# Nanobody mutations against a bacterial Stage 0 sporulation protein A homolog

The target is a bacterial Stage 0 sporulation protein A homolog: MKKTILVIDDSPFVVNQIKEITAHTEYEVIGHAKTGEAGIEIFKELHPDIITLDIIMPGIDGMETAKEILNLDADANILMLSSLCDNGTLEEVKSIGLKYLLPKPIEAGLLLATFELLTKR

The starting nanobody, numbered sequentially along its chain: EVQLVESGGGLVQPGRSLTLSCAASGFTVSSNVMTWYRQAPGKQRELVAPINGSLTMYADSVKGRFTISRDNAKNSIYLQMNSLRPEDTALYYCAAVILLPGGRNRLKKYWGQGTQVTVSS

Co-folded model of the target and the binder:
């Protein structure tokens, strides 16, 4: 049974990139949202195993989106993505209870390795 | 031809340290995602730590105790294992994720033979 991914990112290139990377893997993108608000609603409906979440989006930003998802499910597996992948950003991600932040552009092998880390209890 | 050769395993007492090495040939470690995995008896192989460029991540079970590093001149990666516990007993594998030209699923993972670490009194 494949592990399911919800992609919350306003970039169609990022969504397509994640779909291509996960093709022929144990992972499957089952949903996509272009805003944090839409992403939260889809999260409630789909119960994905993994959420990839861009920090900078129109509407509420990814950090606020992550906080809302964690408020709904404290065990949600959220992977933050950002072109702002510095120590300050990583500290902010950790401050809200998350563990992983990956830089853009996405490197395929690292994405898959991080999914393994994220879904391991 | 891609080859990965692990070394440095052995029998150690709890609380002690070991350094594992993985020598790579047929590709450059600095240009690819390199990963340590381990497989304890009767368990599935689990990811321990990936390295890509200067970015490193760790499984929760080893965070703060293990450090992955790279030596580009020796085309090798290392796993420094401190404060070893009996539950760290496993066969440790080095893996490389390499992007192949021309394929739809562009990634191939290569494995070494493994080096045994046993933590026991």
């Amino acid at each position: 049974m494949k592990k399911t991914i919800l992609v919350i990112d306003d970039s169609p290139f990022v969504v397509n990139q994640i779909k291509e990377i996960t093709a022929h893997t144990e992972y499957e993108v089952i949903g996509h949202a272009k805003t944090g608000e839409a992403g939260i609603e889809i999260f409630k409906e789909l119960h994905p195993d993994i959420i990839t979440l861009d920090i900078i989006m129109p509407g509420i930003d990814g950090m606020e989106t992550a906080k809302e998802i964690l408020n709904l499910d404290a065990d949600a597996n959220i992977l933050m993505l950002s072109s702002l992948c510095d120590n300050g950003t990583l500290e902010e991600v950790k401050s809200i209870g998350l563990k992983y932040l990956l830089p853009k552009p996405i490197e395929a092998g690292l994405l898959l390795a991080t999914f393994e880390l994220l879904t391991k209890r | 031809e891609v080859q990965l050769v692990e070394s440095g395993g052995g029998l150690v007492q709890p609380g002690r340290s070991l350094t594992l090495s993985c020598a790579a040939s047929g590709f450059t470690v600095s240009s690819n995602v390199m990963t340590w995995y381990r497989q304890a008896p009767g368990k599935q192989r689990e990811l321990v730590a990936p390295i890509n460029g200067s970015l490193t991540m760790y499984a929760d079970s080893v965070k703060g105790r293990f450090t992955i590093s790279r030596d580009n001149a020796k085309n090798s990666i290392y796993l420094q294992m401190n404060s070893l516990r009996p539950e760290d007993t496993a066969l440790y594998y080095c893996a490389a994720v390499i992007l192949l030209p021309g394929g739809r699923n562009r990634l191939k993972k290569y494995w070494g033979q493994g080096t045994q670490v046993t933590v026991s009194s």

All structures and changes in binding described here come from computation, not from experiment.

## CDR2 and the surface around target L110

Problem. Binder L55, in CDR2, rests against target L110. What does L to Y at position 55 do to the starting design?

Solution. The mutant is a poorer predicted binder, and the start remains the running best. No reliable bound structure emerges, so it is only an inference that a rigid aromatic ring fits here less well than a smaller aliphatic side chain.

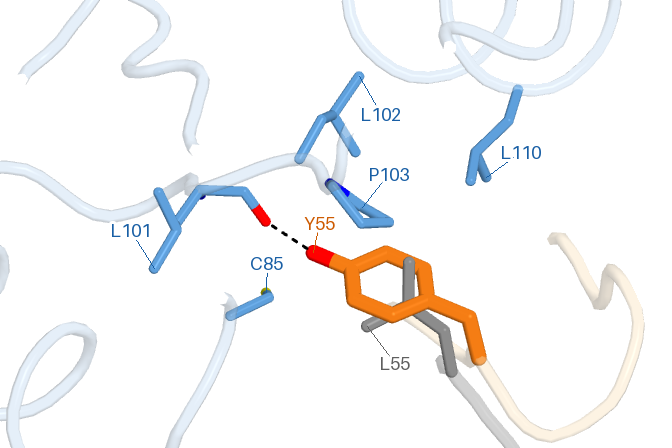
L to Y at position 55, with the old side chain in gray, the new one in orange, and target residues including P103 and L110 in blue. Throughout, dashed lines are the polar contacts of just the one model drawn; the discussion ignores those that don't recur across predictions.

Problem. Binder Y58, also in CDR2, only grazes target Y100 and L117. How does Y to V at position 58 fare?

Solution. The predicted effect is strongly negative, and the mutant cannot be placed on the target with confidence. Such faint contacts do not explain the loss. The tyrosine may instead support the nanobody's own structure.

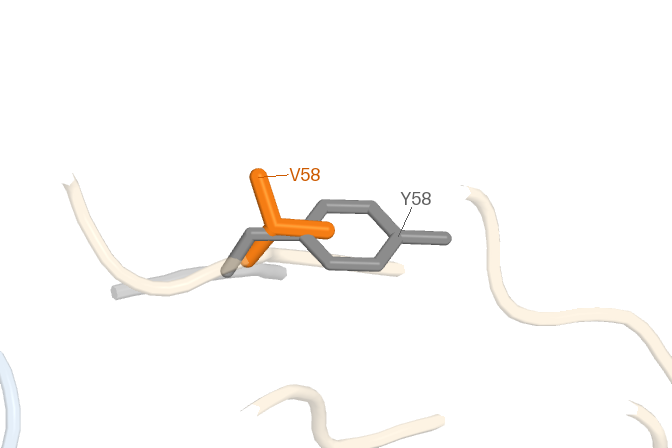
Y to V at position 58, with no target residue near enough to be drawn.

Problem. In CDR2, P50 touches target L110, A113 and L117, while N52 touches target L110. What follows from P to F at position 50 together with N to D at position 52?

Solution. The modelled interaction gets much weaker, and its geometry is uncertain. Phenylalanine may crowd the target helix, or aspartate may put a charge against nonpolar surface, but the pair does not separate these possibilities.

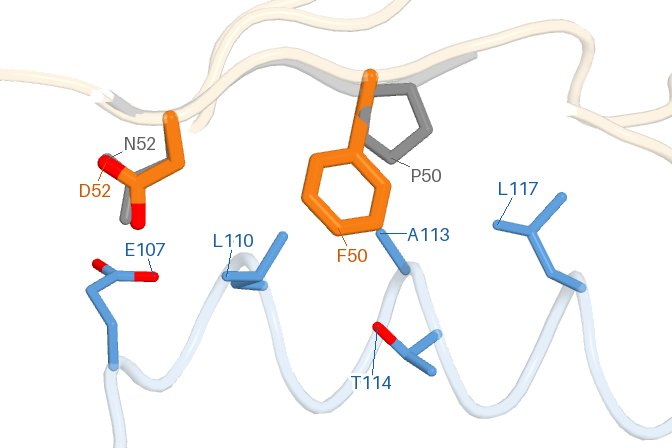
P to F at position 50 and N to D at position 52, laid onto the earlier pose near target L110, A113 and L117.

Problem. Binder L55 still lies against target L110. What is the effect of L to E at position 55?

Solution. This mutation is computed to be highly unfavorable, with no dependable pose. A likely reason is that a carboxylate next to leucine gives up water without gaining a polar partner.

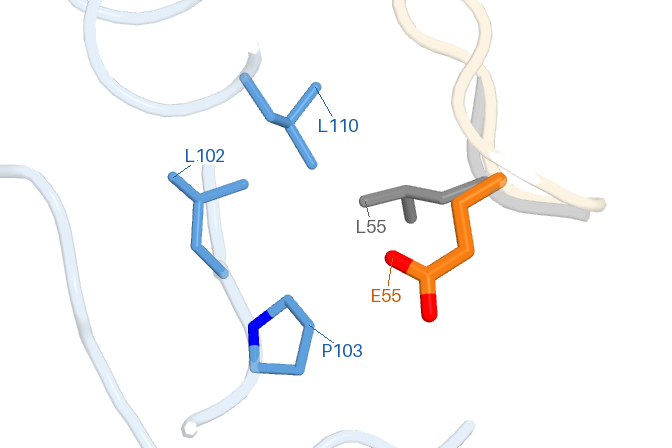
L to E at position 55, laid onto the earlier pose beside target L102, P103 and L110.

## The loops around target G109 and L110

Problem. V33 in CDR1 meets target G109 and L110, and M57 in CDR2 reaches target Y100, L102, L110, T114 and L117. How does V to H at position 33 combine with M to Y at position 57?

Solution. The pair is predicted to impair binding severely, and its contacts cannot be assigned. Both mutations replace nonpolar side chains with larger, more polar rings, and either could spoil a close fit.

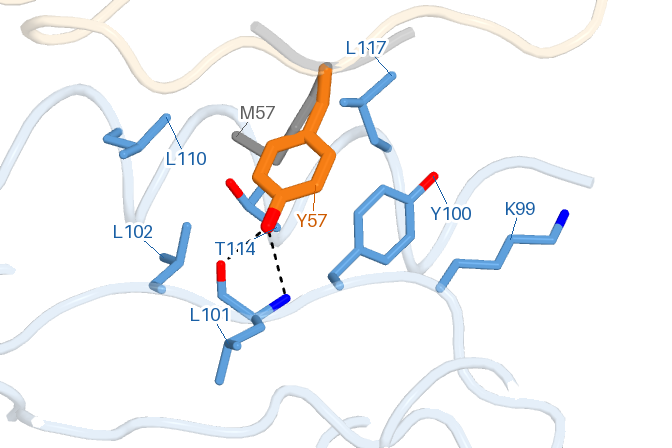
M to Y at position 57, among target residues including Y100, L102, L110 and T114.

Problem. V97, in the binder's CDR3, touches target G109. What happens with V to Y at position 97?

Solution. The modelled interaction gets much stronger, and this mutant becomes the running best. Y97 keeps the contact with target G109 and extends to target L112. Glycine has no side chain, so it plausibly leaves room on the helix for a ring to cover surface that valine cannot reach. Elsewhere, binder E46 gains a salt bridge to target K120, and binder M57 loses touch with target L117.

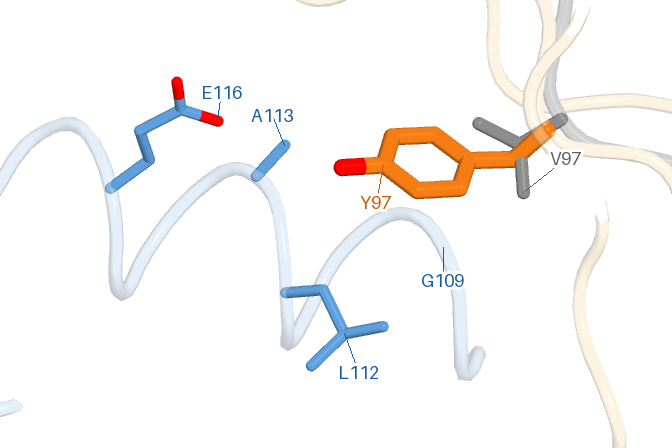
V to Y at position 97, with target G109, L112, A113 and E116.

Problem. With Y97 carried forward, binder M57 contacts target Y100, L102, L110 and T114, while R104 in CDR3 has no lasting partner. What comes of M to W at position 57 plus R to Q at position 104?

Solution. The result is a far poorer predicted binder, without a trustworthy pose. Tryptophan may be too bulky for the space that flexible methionine fills, although its effect is not isolated.

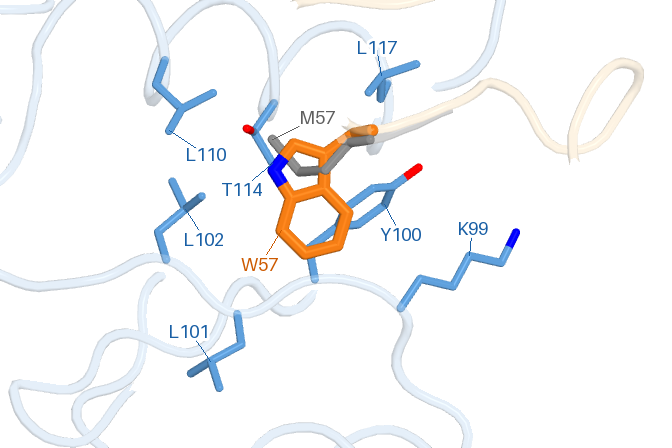
M to W at position 57, with target residues including Y100, L102, T114 and L117.

Problem. N52 in CDR2 sits against target L110. How does the design respond to N to P at position 52?

Solution. The mutation is predicted to impair binding greatly, and no clear binding mode results. Proline restricts the backbone and removes its amide hydrogen, which could distort the loop.

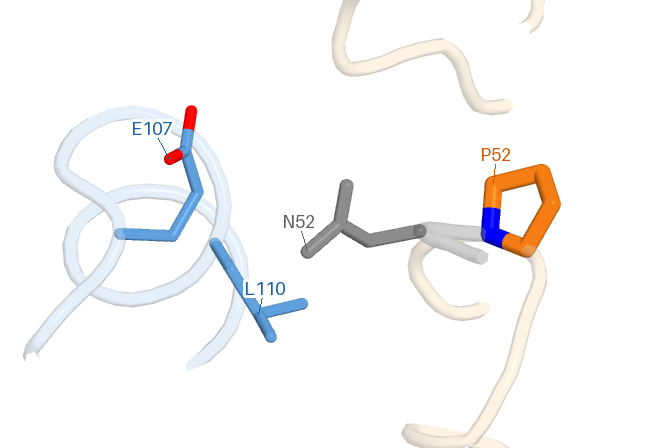
N to P at position 52, laid onto the earlier pose next to target E107 and L110.

Problem. In the running best, binder V33 touches target E107, G109 and L110, and binder P50 touches target A113 and L117. What do V to I at position 33 and P to L at position 50 do together?

Solution. Their predicted effect is strongly negative, leaving the nanobody's placement in doubt. Both side chains stay nonpolar but grow, which suggests that space is tight at one site or both. Losing proline's backbone constraint could also matter.

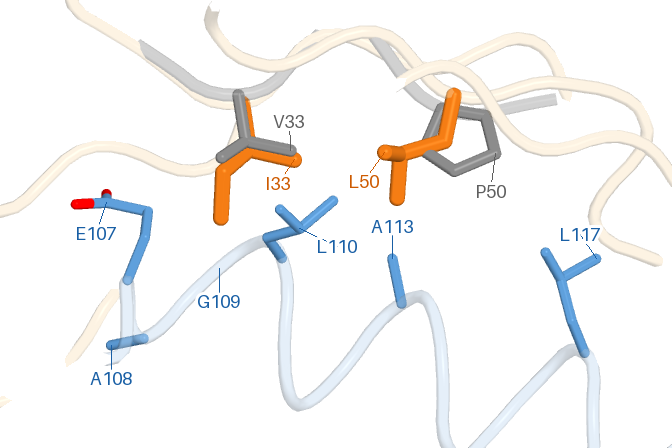
V to I at position 33 and P to L at position 50, laid onto the earlier pose near target G109, L110, A113 and L117.

## CDR3 and CDR2 along the target's helices

Problem. L107, in the binder's CDR3, leans on target A108. What is the effect of L to H at position 107?

Solution. The predicted effect is about neutral, so the running best keeps leucine. H107 contacts target L112 instead. Binder M57 regains target L117 and binder N105 forms a hydrogen bond to target Q17, while binder E46 and D60 lose their packing against target K120 and K99, respectively. These gains and losses may roughly cancel.

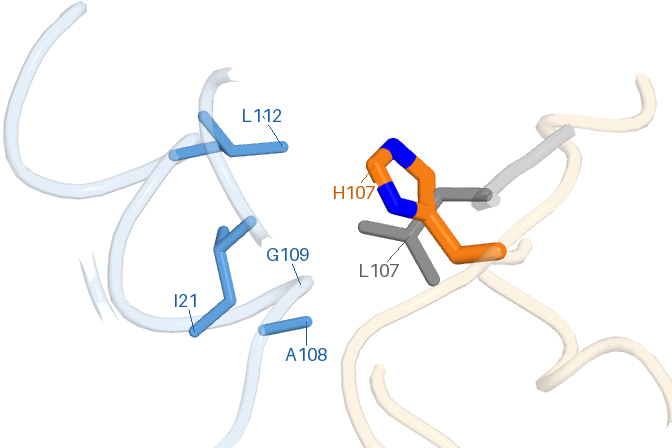
L to H at position 107, with target I21, A108, G109 and L112.

Problem. Binder P50 lies against target A113 and L117, and N105 in CDR3 touches target E20. How does P to F at position 50 fare alongside N to Y at position 105?

Solution. The combination is computed to be highly unfavorable and yields no reliable complex. It shares F50 with an earlier mutant that fares similarly, which hints at crowding there, though Y105 could contribute.

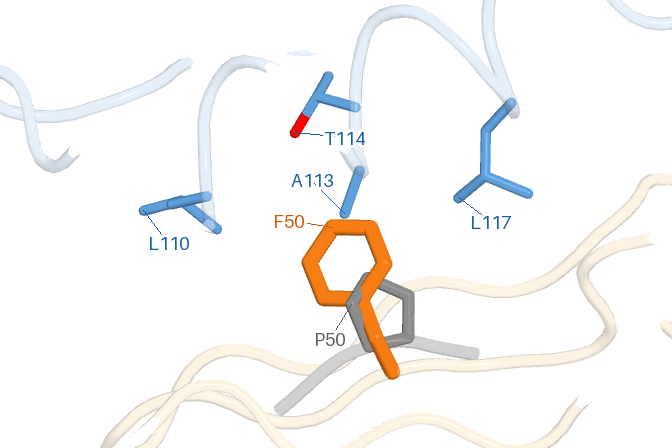
P to F at position 50, with target L110, A113, T114 and L117.

Problem. Within CDR2, P50 covers target A113 and L117, and M57 covers target Y100, L102, L110 and T114. What results from P to H at position 50 with M to T at position 57?

Solution. The modelled interaction gets far weaker, and the new contacts are uncertain. Histidine brings a polar ring to a nonpolar patch, and threonine probably lacks methionine's reach. Either could account for the loss.

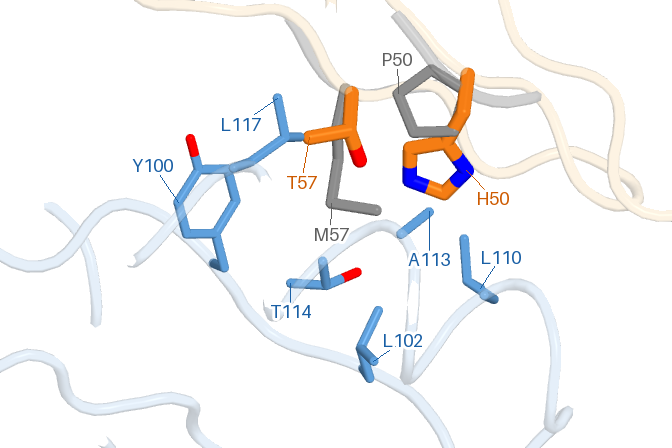
P to H at position 50 and M to T at position 57, laid onto the earlier pose near target Y100, L102, A113 and L117.

## The loops near target P103, L110 and E20

Problem. Binder N52 touches target L110, and binder L55 now touches both target P103 and L110. What happens with N to F at position 52 and L to I at position 55?

Solution. The pair is predicted to improve binding and joins Y97 in the running best. F52 contacts target E107 as well as L110, while I55 keeps leucine's partners. Binder M57 recovers target L117, and binder D60 loses its packing against target K99. The ring plausibly buries more surface while isoleucine preserves an aliphatic contact, but neither mutation can take the credit alone.

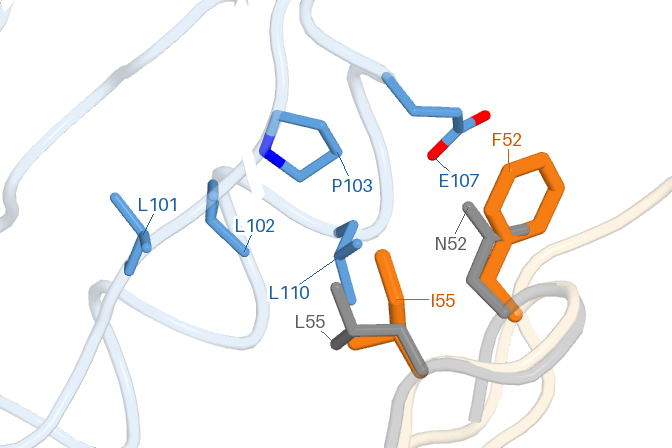
N to F at position 52 and L to I at position 55, with target residues including P103, E107 and L110.

Problem. In CDR3 of this running best, R104 just brushes target E20, while N105 forms a hydrogen bond to that glutamate and touches target I21. What follows from R to Q at position 104 with N to D at position 105?

Solution. This mutant is a better predicted binder, and both mutations are carried forward. Q104 lies against target E20 and I21, with a backbone hydrogen bond to E20. D105 touches target E20 and H24 and forms a hydrogen bond to H24, and binder L107 adds a contact with target G109. Charge alone would suggest the opposite outcome, since an arginine is lost and an aspartate sits close to a glutamate. The new hydrogen bonds and packing may outweigh that repulsion.

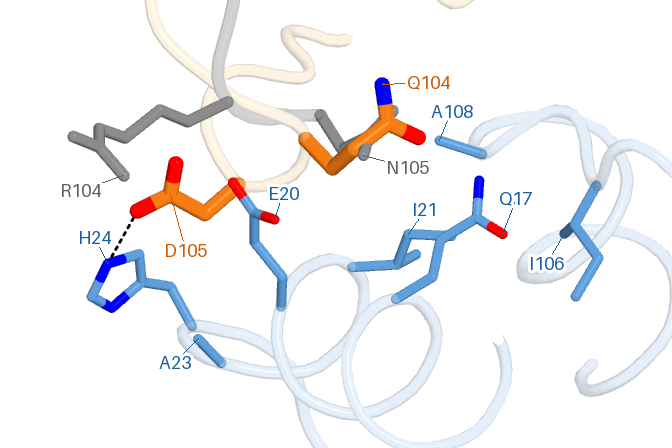
R to Q at position 104 and N to D at position 105, with the old binder laid onto the new pose near target E20, I21 and H24.

Problem. Binder V33 contacts target G109 and L110, and binder F52 contacts target E107 and L110. How does V to I at position 33 fare with F to Y at position 52?

Solution. The predicted effect is strongly negative, so the running best is unchanged. With no dependable pose, the cause is unclear. Isoleucine's extra carbon may crowd the helix, or tyrosine's hydroxyl may be poorly accommodated.

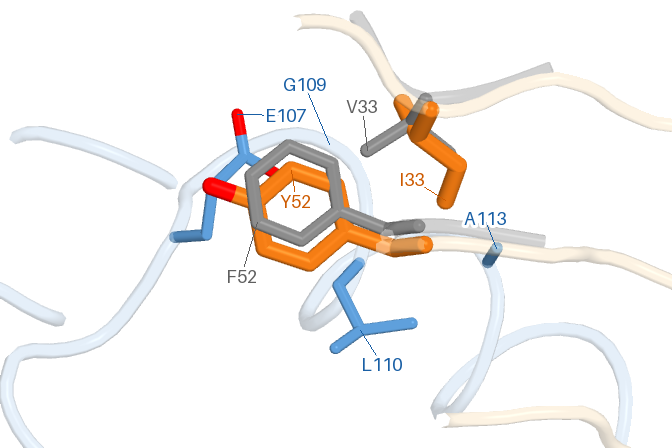
V to I at position 33 and F to Y at position 52, with target E107, G109, L110 and A113.

## The whole interface

The best design overall carries F52, I55, Y97, Q104 and D105. It is a far better predicted binder than the start, and its interface is modelled with confidence.

Its sequence is: EVQLVESGGGLVQPGRSLTLSCAASGFTVSSNVMTWYRQAPGKQRELVAPIFGSITMYADSVKGRFTISRDNAKNSIYLQMNSLRPEDTALYYCAAYILLPGGQDRLKKYWGQGTQVTVSS

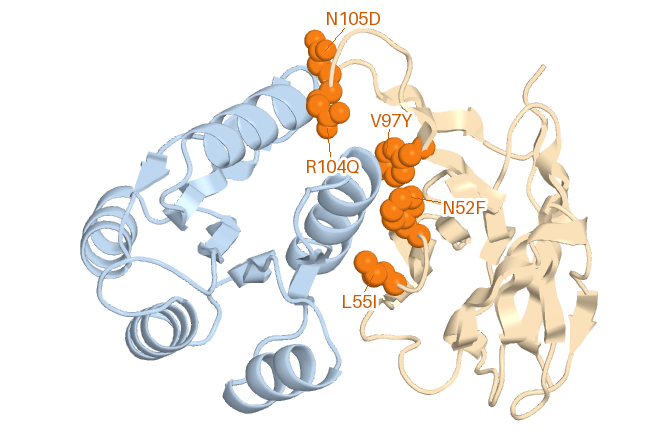
The final complex, with the target in pale blue, the binder in pale orange, and side chains that differ from the start as orange spheres.

The predictions favor a binder that covers the largely nonpolar helix face from target G109 to L117. Tyrosine at binder position 97, over target G109 and L112, is the only gain traced to a single mutation. In CDR2 they favor phenylalanine at 52 paired with aliphatic isoleucine at 55. Compact V33 and P50 and flexible M57 appear best kept in the binder, although their replacements are tested only in pairs.

Around this core, framework L47 adds nonpolar contact, Y37 forms a hydrogen bond to target E116, and binder D60 makes a salt bridge to target K99. Toward target E20, I21 and H24, the predictions favor the hydrogen-bonding CDR3 pair Q104 and D105.

They disfavor glutamate or tyrosine at binder position 55, proline at 52, and combinations that enlarge 33 or 50 or replace M57. They also favor keeping binder Y58 over valine, even though it has little contact with the target.